Engineer: The target is ribosome-binding factor A from Gammaproteobacteria: MPPKEFSRARRVADQLRRELAEMLLREVNDPRFAGVTLSEVEVSRDLSHAKVFVTLPADADVTATIKALNNASGYLRRGLAQRLHLRYLPQLRFKHDTALERAHRLSELIDRAVAEDERRGRGPGGRGDGREG

The starting nanobody, numbered sequentially like the target, is: QVQLVETGGGLVQAGGSLRLSCAASGNIANANILGWYRQAPGKQRELVAAIDSGGFAIYADSVQGRFTISRDNAKNAVYLQMNSLTPEDTAVYFCNAIFYYSRIDGDVPIYWGQGTQVTVSS

Backbone model:
């Protein structure tokens, strides 16, 4: 059974991804953010921090764009709080989400999960603690 | 609770194609990662392909460009399209689902299917 903080973190991450994407598209008219697309949002277990992974146009100045997004993070966070009517939101940190970074992140998560499963004796042909019934 | 059942395996000639399907008895829309692994006789289990909740996929080098993973949350299923098959692709193929739960003891539930045999003849 997942802990409440983890389940809430996933729900908050989904909510932030949707609302921040709409806000960047419709309300923030800053040429530095042209073509920025959100790919993934990860929220910490205590809901205090959020990593916001973004993709950029091929010709974008990546360093400058990420720096600009992070410099604007307080402004963006306040706008999100108003849209969501929440007393607190995670602090935002923007990161460039290259295909290589996404692949590394996914591979690391898979490796950690499978290693933990093998340590507990679960795997193909074994019995898992999450067994049906 | 999630049970996974693979179908679509069988015997195919080299150069042929197969499409594996994995049907889930629980809601896999909440799974962080859905994947396919394979194990050939005398070899270690290896990752073939995985796809995250946003649709981003990764592949083993040996299958890149030939295999495609996809997920259909409405049908509660994950698929593996296998093209240009070679005898080295012969293995039992397993579907899995990973639910990320960072705060529970030993807390990343992984569910595995029973496996489906794929045999590629020369």
């Amino acid at each position: 059974m997942p802990p409440k903080e983890f389940s809430r973190a996933r729900r908050v991450a989904d909510q932030l991804r949707r609302e921040l994407a709409e806000m960047l598209l419709r309300e923030v008219n800053d040429p530095r953010f042209a073509g920025v697309t959100l790919s993934e949002v990860e929220v910490s277990r205590d809901l205090s921090h959020a990593k916001v992974f973004v993709t950029l146009p091929a010709d974008a100045d990546v360093t400058a764009t990420i720096k600009a997004l992070n410099n604007a993070s307080g402004y963006l966070r306040r706008g999100l709080a108003q849209r969501l009517h929440l007393r607190y939101l995670p602090q935002l940190r923007f990161k460039h989400d290259t295909a290589l970074e996404r692949a590394h992140r996914l591979s690391e998560l898979i490796d950690r999960a499978v290693a933990e499963d093998e340590r507990r004796g679960r795997g193909p042909g074994g019995r898992g603690d999450g067994r049906e019934g | 609770q999630v049970q996974l059942v693979e179908t679509g395996g069988g015997l195919v000639q080299a150069g042929g194609s197969l499409r594996l399907s994995c049907a889930a008895s629980g809601n896999i829309a909440n799974a962080n990662i859905l994947g396919w692994y394979r194990q050939a006789p005398g070899k270690q289990r290896e990752l073939v392909a995985a796809i995250d909740s946003g649709g981003f996929a990764i592949y083993a080098d040996s299958v890149q460009g030939r295999f495609t993973i996809s997920r259909d949350n409405a049908k509660n299923a994950v698929y593996l399209q296998m093209n240009s098959l070679t005898p080295e692709d012969t293995a039992v193929y397993f579907c899995n689902a990973i639910f990320y739960y960072s705060r529970i003891d030993g807390d990343v539930p992984i569910y595995w299917g029973q496996g489906t045999q794929v045999t590629v003849s020369s």

Analyst: Every structure and binding outcome here is predicted from a model of the interface, not measured.

Engineer: Consider Phe56Ile in the binder's CDR2 loop, with Arg103Glu and Asp107Glu in CDR3. Does this trial raise, lower or preserve binding?

Analyst: It is predicted to preserve it, so the starting design stays. Neither version has a reliable pose, leaving no contacts to interpret.

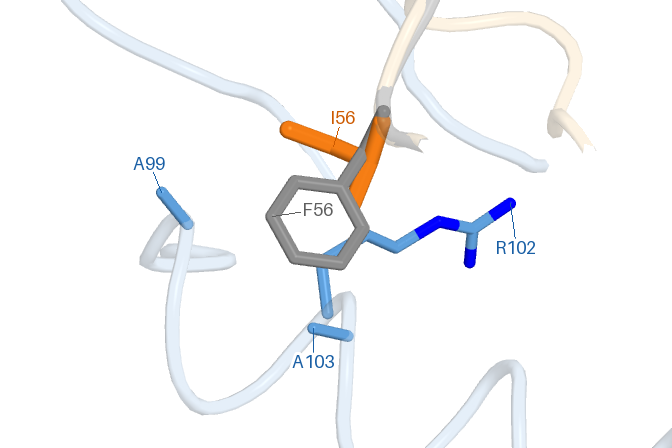
Phe56Ile near target Ala99, Arg102 and Ala103, with the old binder overlaid on the new pose, the old side chain gray, the new orange and target residues blue. Each close-up shows one of several predicted models, with close polar atoms joined by dashes; only those that persist from model to model count as bonds in the text.

Engineer: Would ordering Ile110Val, in CDR3, give me a better binder?

Analyst: Yes, a better predicted binder, and the best design so far. Val110 rests against the target's helical Ala113 and Asp117. The smaller side chain may fit that surface more easily.

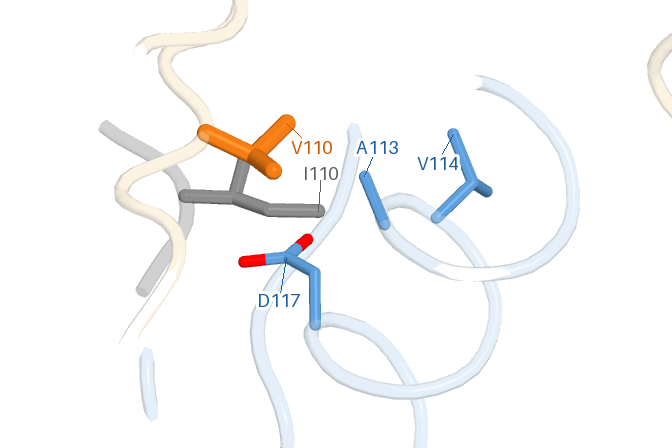
Ile110Val beside target Ala113, Val114 and Asp117.

Engineer: Binder Asp105, in CDR3, has no consistent target contact. Would Asp105Gly loosen the grip?

Analyst: No, the predicted grip stays about the same, and Asp105 remains. The pose shifts, but glycine finds no steady partner either.

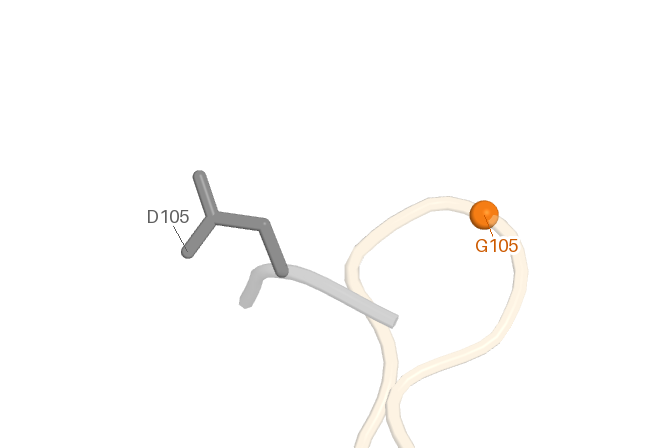
Asp105Gly, with the old binder overlaid on the new pose and no target residue close enough to draw.

Engineer: In CDR3, Tyr101 grazes target Arg10, Val108 grazes target Ala113, and Pro109 has no steady contact. With Tyr101Gln, Val108Pro and Pro109Val, would the complex be more or less stable?

Analyst: More stable in the model, so all three carry forward. The binder repositions: Gln101 meets target Phe6 and Ser7, its backbone hydrogen-bonding to the latter, and Pro108 meets target Ala113 and Glu116. Val109 has no steady partner, while binder Asn30 and Asn32 gain hydrogen bonds to target Arg10. Moving the proline may reshape the loop, but no substitution can take sole credit.

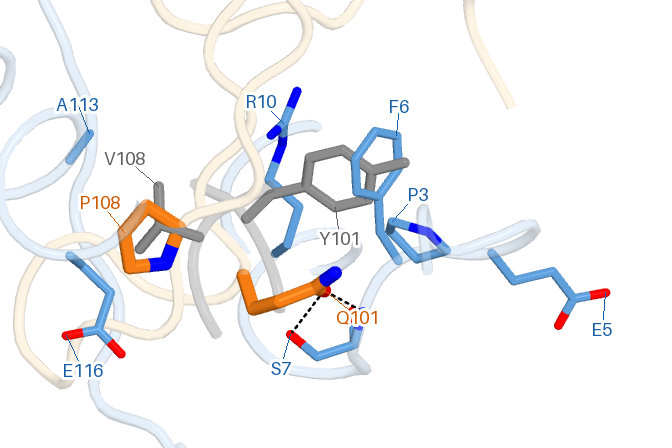
Tyr101Gln and Val108Pro near target Phe6, Ser7, Ala113 and Glu116, with the old binder overlaid on the new pose.

Engineer: CDR1's Ile33 nestles against target Leu106, Leu109 and Ile110. Which direction does binding move with Ile33Met?

Analyst: Sharply downward in the prediction, so Ile33 stays. No reliable pose remains. Perhaps this hydrophobic patch suits a compact, branched side chain better than a long, flexible one.

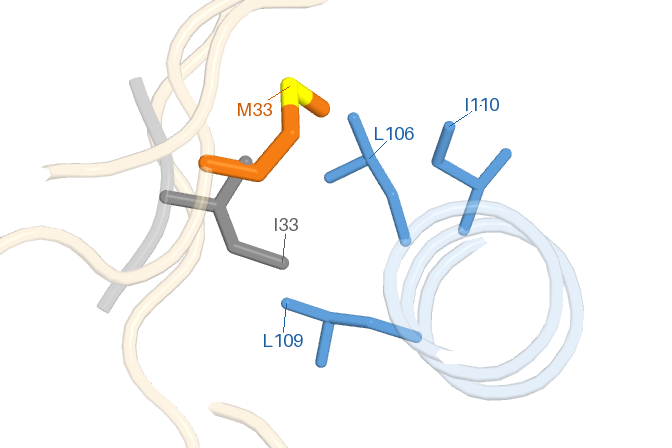
Ile33Met beside target Leu106, Leu109 and Ile110.

Engineer: In CDR3, Tyr100 contacts target Arg10, Leu109, Arg112 and Ala113, Arg103 pairs with target Glu40, and Ile104 touches target Glu42 and Val43. Would you expect Tyr100Lys, Arg103Lys and Ile104Tyr to help engagement?

Analyst: No, predicted engagement seems unaffected, and none is kept. Lys100 and Lys103 form salt bridges with target Glu40 and Glu42 respectively, and Tyr104 meets target Ser44 and Arg45. Losing tyrosine's contacts and placing Lys103 near target Lys51 may offset those gains.

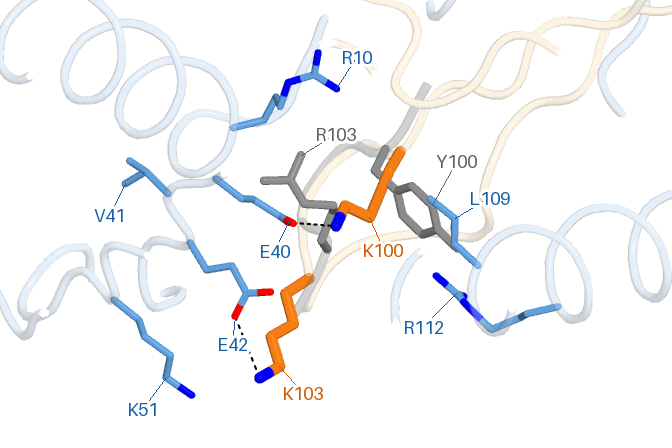
Tyr100Lys and Arg103Lys near target Arg10, Glu40, Glu42, Lys51 and Leu109.

Engineer: CDR1's Asn32 hydrogen-bonds to target Arg10. Does Asn32Asp raise, lower or preserve binding?

Analyst: It raises predicted binding and joins the best design so far. The hydrogen bond becomes a salt bridge, probably helping because aspartate adds a complementary charge with little change in shape.

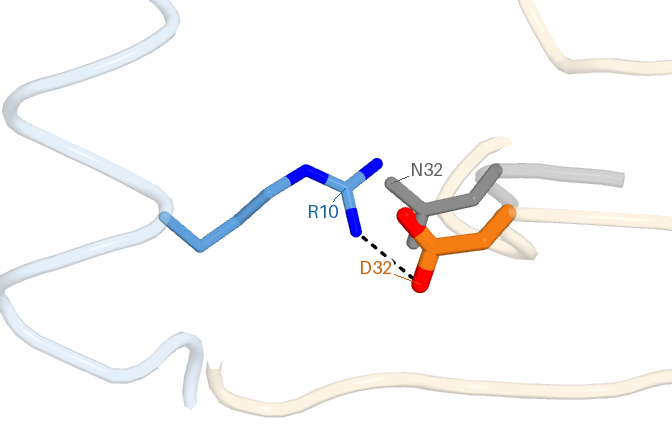
Asn32Asp beside target Arg10.

Engineer: Binder Asp32 holds that bridge, Ile33 occupies the hydrophobic patch, and Gln101 contacts target Ser7. Would ordering Asp32Gln, Ile33Leu and Gln101Tyr give me a better binder?

Analyst: No, a worse one by prediction, so all are dropped. Leu33 keeps the same partners and Tyr101 lies against target Phe6 and Arg45, but Gln32 touches target Arg10 without a salt bridge. The lost charge is a plausible cause, though this trial doesn't isolate it.

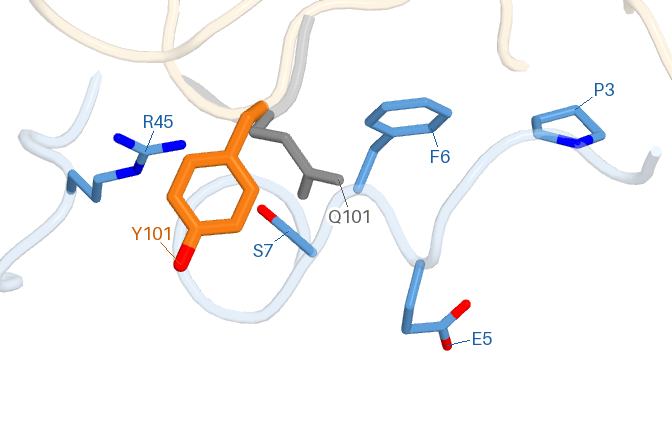
Gln101Tyr near target Glu5, Phe6, Ser7 and Arg45.

Engineer: CDR1's Asn30 contacts target Phe6 and Arg10. CDR2's Asp52 pairs with target Arg102 but sits near target Glu40, the partner of binder Arg103. Would a variant with Asn30Gly, Asp52Ser and Arg103Thr lose grip?

Analyst: No, its modelled grip tightens, and all three are kept. Gly30 only brushes the target, Ser52 retains contact with target Leu106, and Thr103 hydrogen-bonds to target Glu42. Binder Ser53 also gains a hydrogen bond to target Arg10. Relieving repulsion near Glu40 may help outweigh the lost salt bridges.

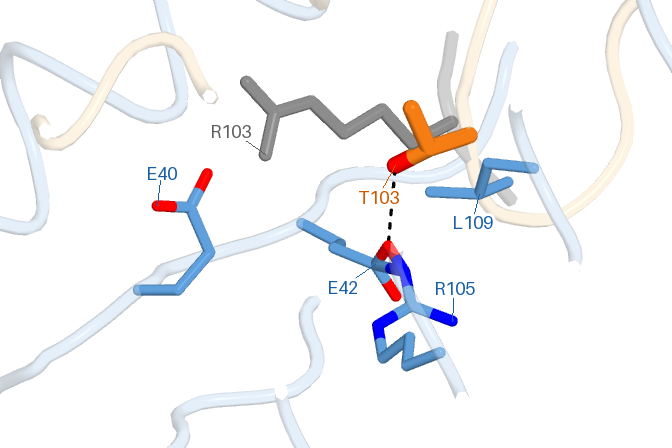
Arg103Thr near target Glu40, Glu42, Arg105 and Leu109.

Engineer: Binder Thr103 now bonds to that glutamate, Tyr100 lies against target Leu109 and Ala113, and Asp107 skims target Phe6. Would Tyr100Gly, Thr103Arg and Asp107Phe make the complex more or less stable?

Analyst: Far less stable, as computed, so none is kept. In a shifted pose, Phe107 reaches target Glu116 and Arg120, but Gly100 has no steady contact, Arg103 hardly touches the target, and binder Asp32 loses its salt bridge. Replacing tyrosine with glycine may remove both packing and loop support.

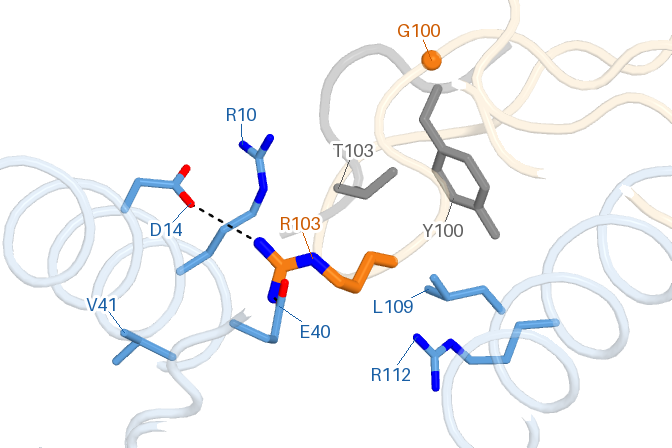
Thr103Arg and Tyr100Gly near target Arg10, Glu40, Leu109 and Arg112, with the old binder overlaid on the new pose.

Engineer: Binder Gly30 brushes target Ser7 and Arg10. In CDR2, Gly54 grazes target Glu40, and Ile58 touches target Ala103 and Leu106. Which way does binding move with Gly30Asp, Gly54Thr and Ile58Val?

Analyst: Upward in the prediction, making this the best design so far. Asp30 forms a salt bridge with target Arg11, Thr54 touches target Arg17 and hydrogen-bonds to target Glu40, and Val58 keeps isoleucine's partners. The new polar contacts could explain the gain, though their contributions aren't separated.

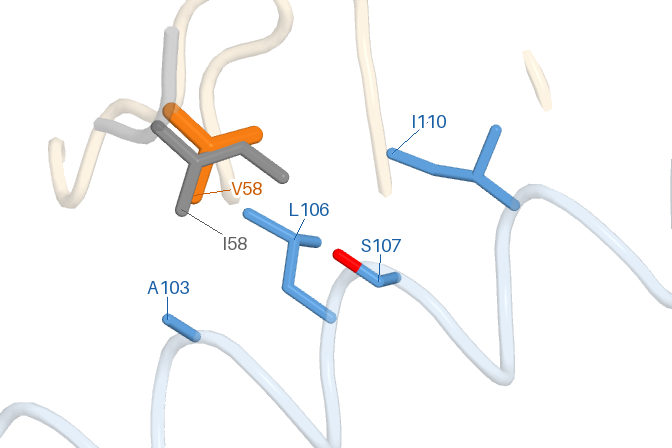
Ile58Val near target Ala103, Leu106, Ser107 and Ile110.

Engineer: Binder Ser53 hydrogen-bonds to target Arg10, Phe99 touches target Phe6, and Val110 touches target Ala113 and Asp117. Should Ser53Met, Phe99Tyr and Val110Thr help engagement?

Analyst: No, they are predicted to hinder it greatly and are discarded. Tyr99 keeps its partner, but Met53 lacks the hydrogen bond, Thr110 loses target Ala113, and binder Asp30 loses its salt bridge. These losses may add up.

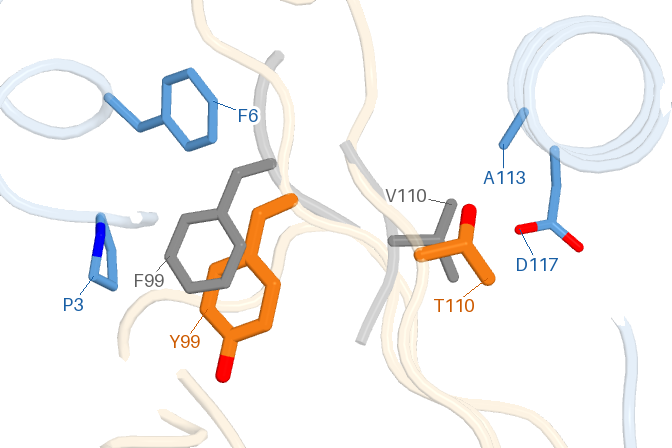
Val110Thr and Phe99Tyr near target Pro3, Phe6, Ala113 and Asp117.

Engineer: Binder Phe56 rests on target Arg102 and Ala103, Val58 on target Ala103 and Leu106, and Asp105 now on target Ser44 and Arg45. Do Phe56Trp, Val58Tyr and Asp105Leu raise, lower or preserve binding?

Analyst: They lower predicted binding severely, so none carries forward. Without a dependable pose, I can only suggest that the larger aromatics crowd the helix, or that losing Asp105's hydrogen bond to the target backbone matters.

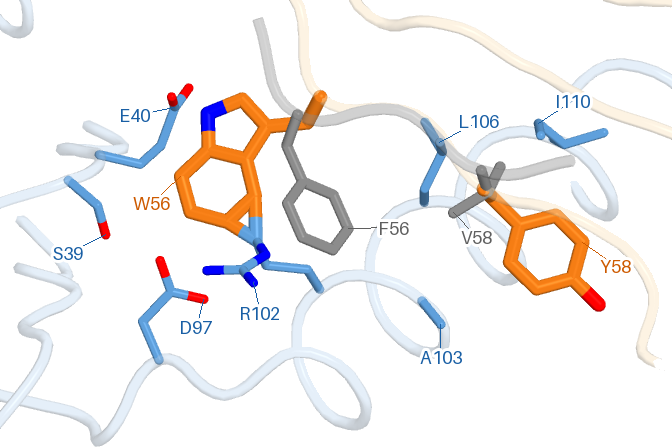
Phe56Trp and Val58Tyr near target Arg102, Ala103, Leu106 and Ile110.

Engineer: Binder Ile104 lies against target Glu42, Val43, Ser44 and Lys51. Would ordering Ile104Val give me a better binder?

Analyst: No, a far worse predicted binder, so Ile104 stays. Valine loses that packing, and its backbone bonds to target Arg112 instead. Binder Asp30 and Ser53 lose polar contacts too. Isoleucine's extra carbon may help seat the loop; the larger tyrosine is tolerated in the earlier combined trial.

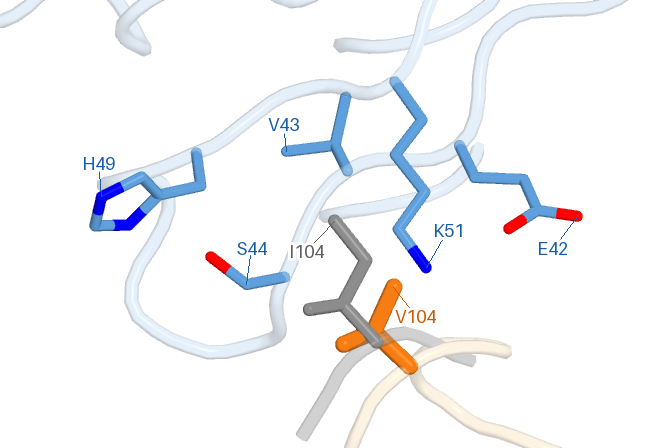
Ile104Val near target Glu42, Val43, Ser44, His49 and Lys51.

Engineer: CDR3's Ser102 hydrogen-bonds to the backbone of target Val43 and touches target Ser44 and Arg45. Would Ser102Leu lose grip?

Analyst: Yes, the modelled grip loosens greatly, and serine stays. The pose changes, Leu102 meets target Ala9, and binder Asp30 loses its salt bridge. Leucine's side chain cannot hydrogen-bond and is probably too bulky for serine's place.

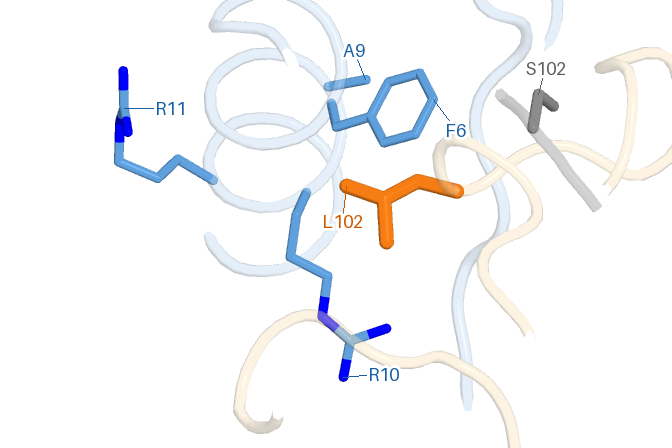
Ser102Leu near target Phe6, Ala9, Arg10 and Arg11, with the old binder overlaid on the new pose.

Engineer: Which design is best overall?

Analyst: The one carrying Asn30Asp, Asn32Asp, Asp52Ser, Gly54Thr, Ile58Val, Tyr101Gln, Arg103Thr, Val108Pro, Pro109Val and Ile110Val. It has a confidently modelled interface and is predicted to bind far better than the start: QVQLVETGGGLVQAGGSLRLSCAASGNIADADILGWYRQAPGKQRELVAAISSTGFAVYADSVQGRFTISRDNAKNAVYLQMNSLTPEDTAVYFCNAIFYQSTIDGDPVVYWGQGTQVTVSS

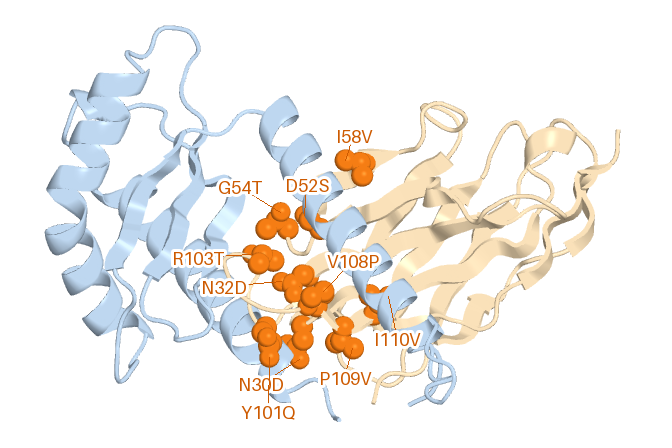
The final complex, with the target pale blue, the binder pale orange and side chains that differ from the start as orange spheres.

Engineer: What does this target want from a binder?

Analyst: The predictions favor hydrophobic packing along the target helix from Ala103 to Asp117, supplied by binder Ile33, Phe56, Val58, Tyr100, Pro108 and Val110. They also favor aspartates at binder positions 32 and 30, facing target Arg10 and Arg11. Along target Glu40 to Arg45, they favor small hydrogen-bonding side chains at binder positions 54, 102 and 103, with Ile104 for packing. Single substitutions support binder Asp32, Ile33, Ser102, Ile104 and Val110; the rest depend on contacts and combined trials.

The predictions argue against methionine at binder position 33, leucine at 102 and valine at 104. Less certainly, they discourage neutralizing position 32, stripping the side chain from 100, or enlarging 53, 56 and 58.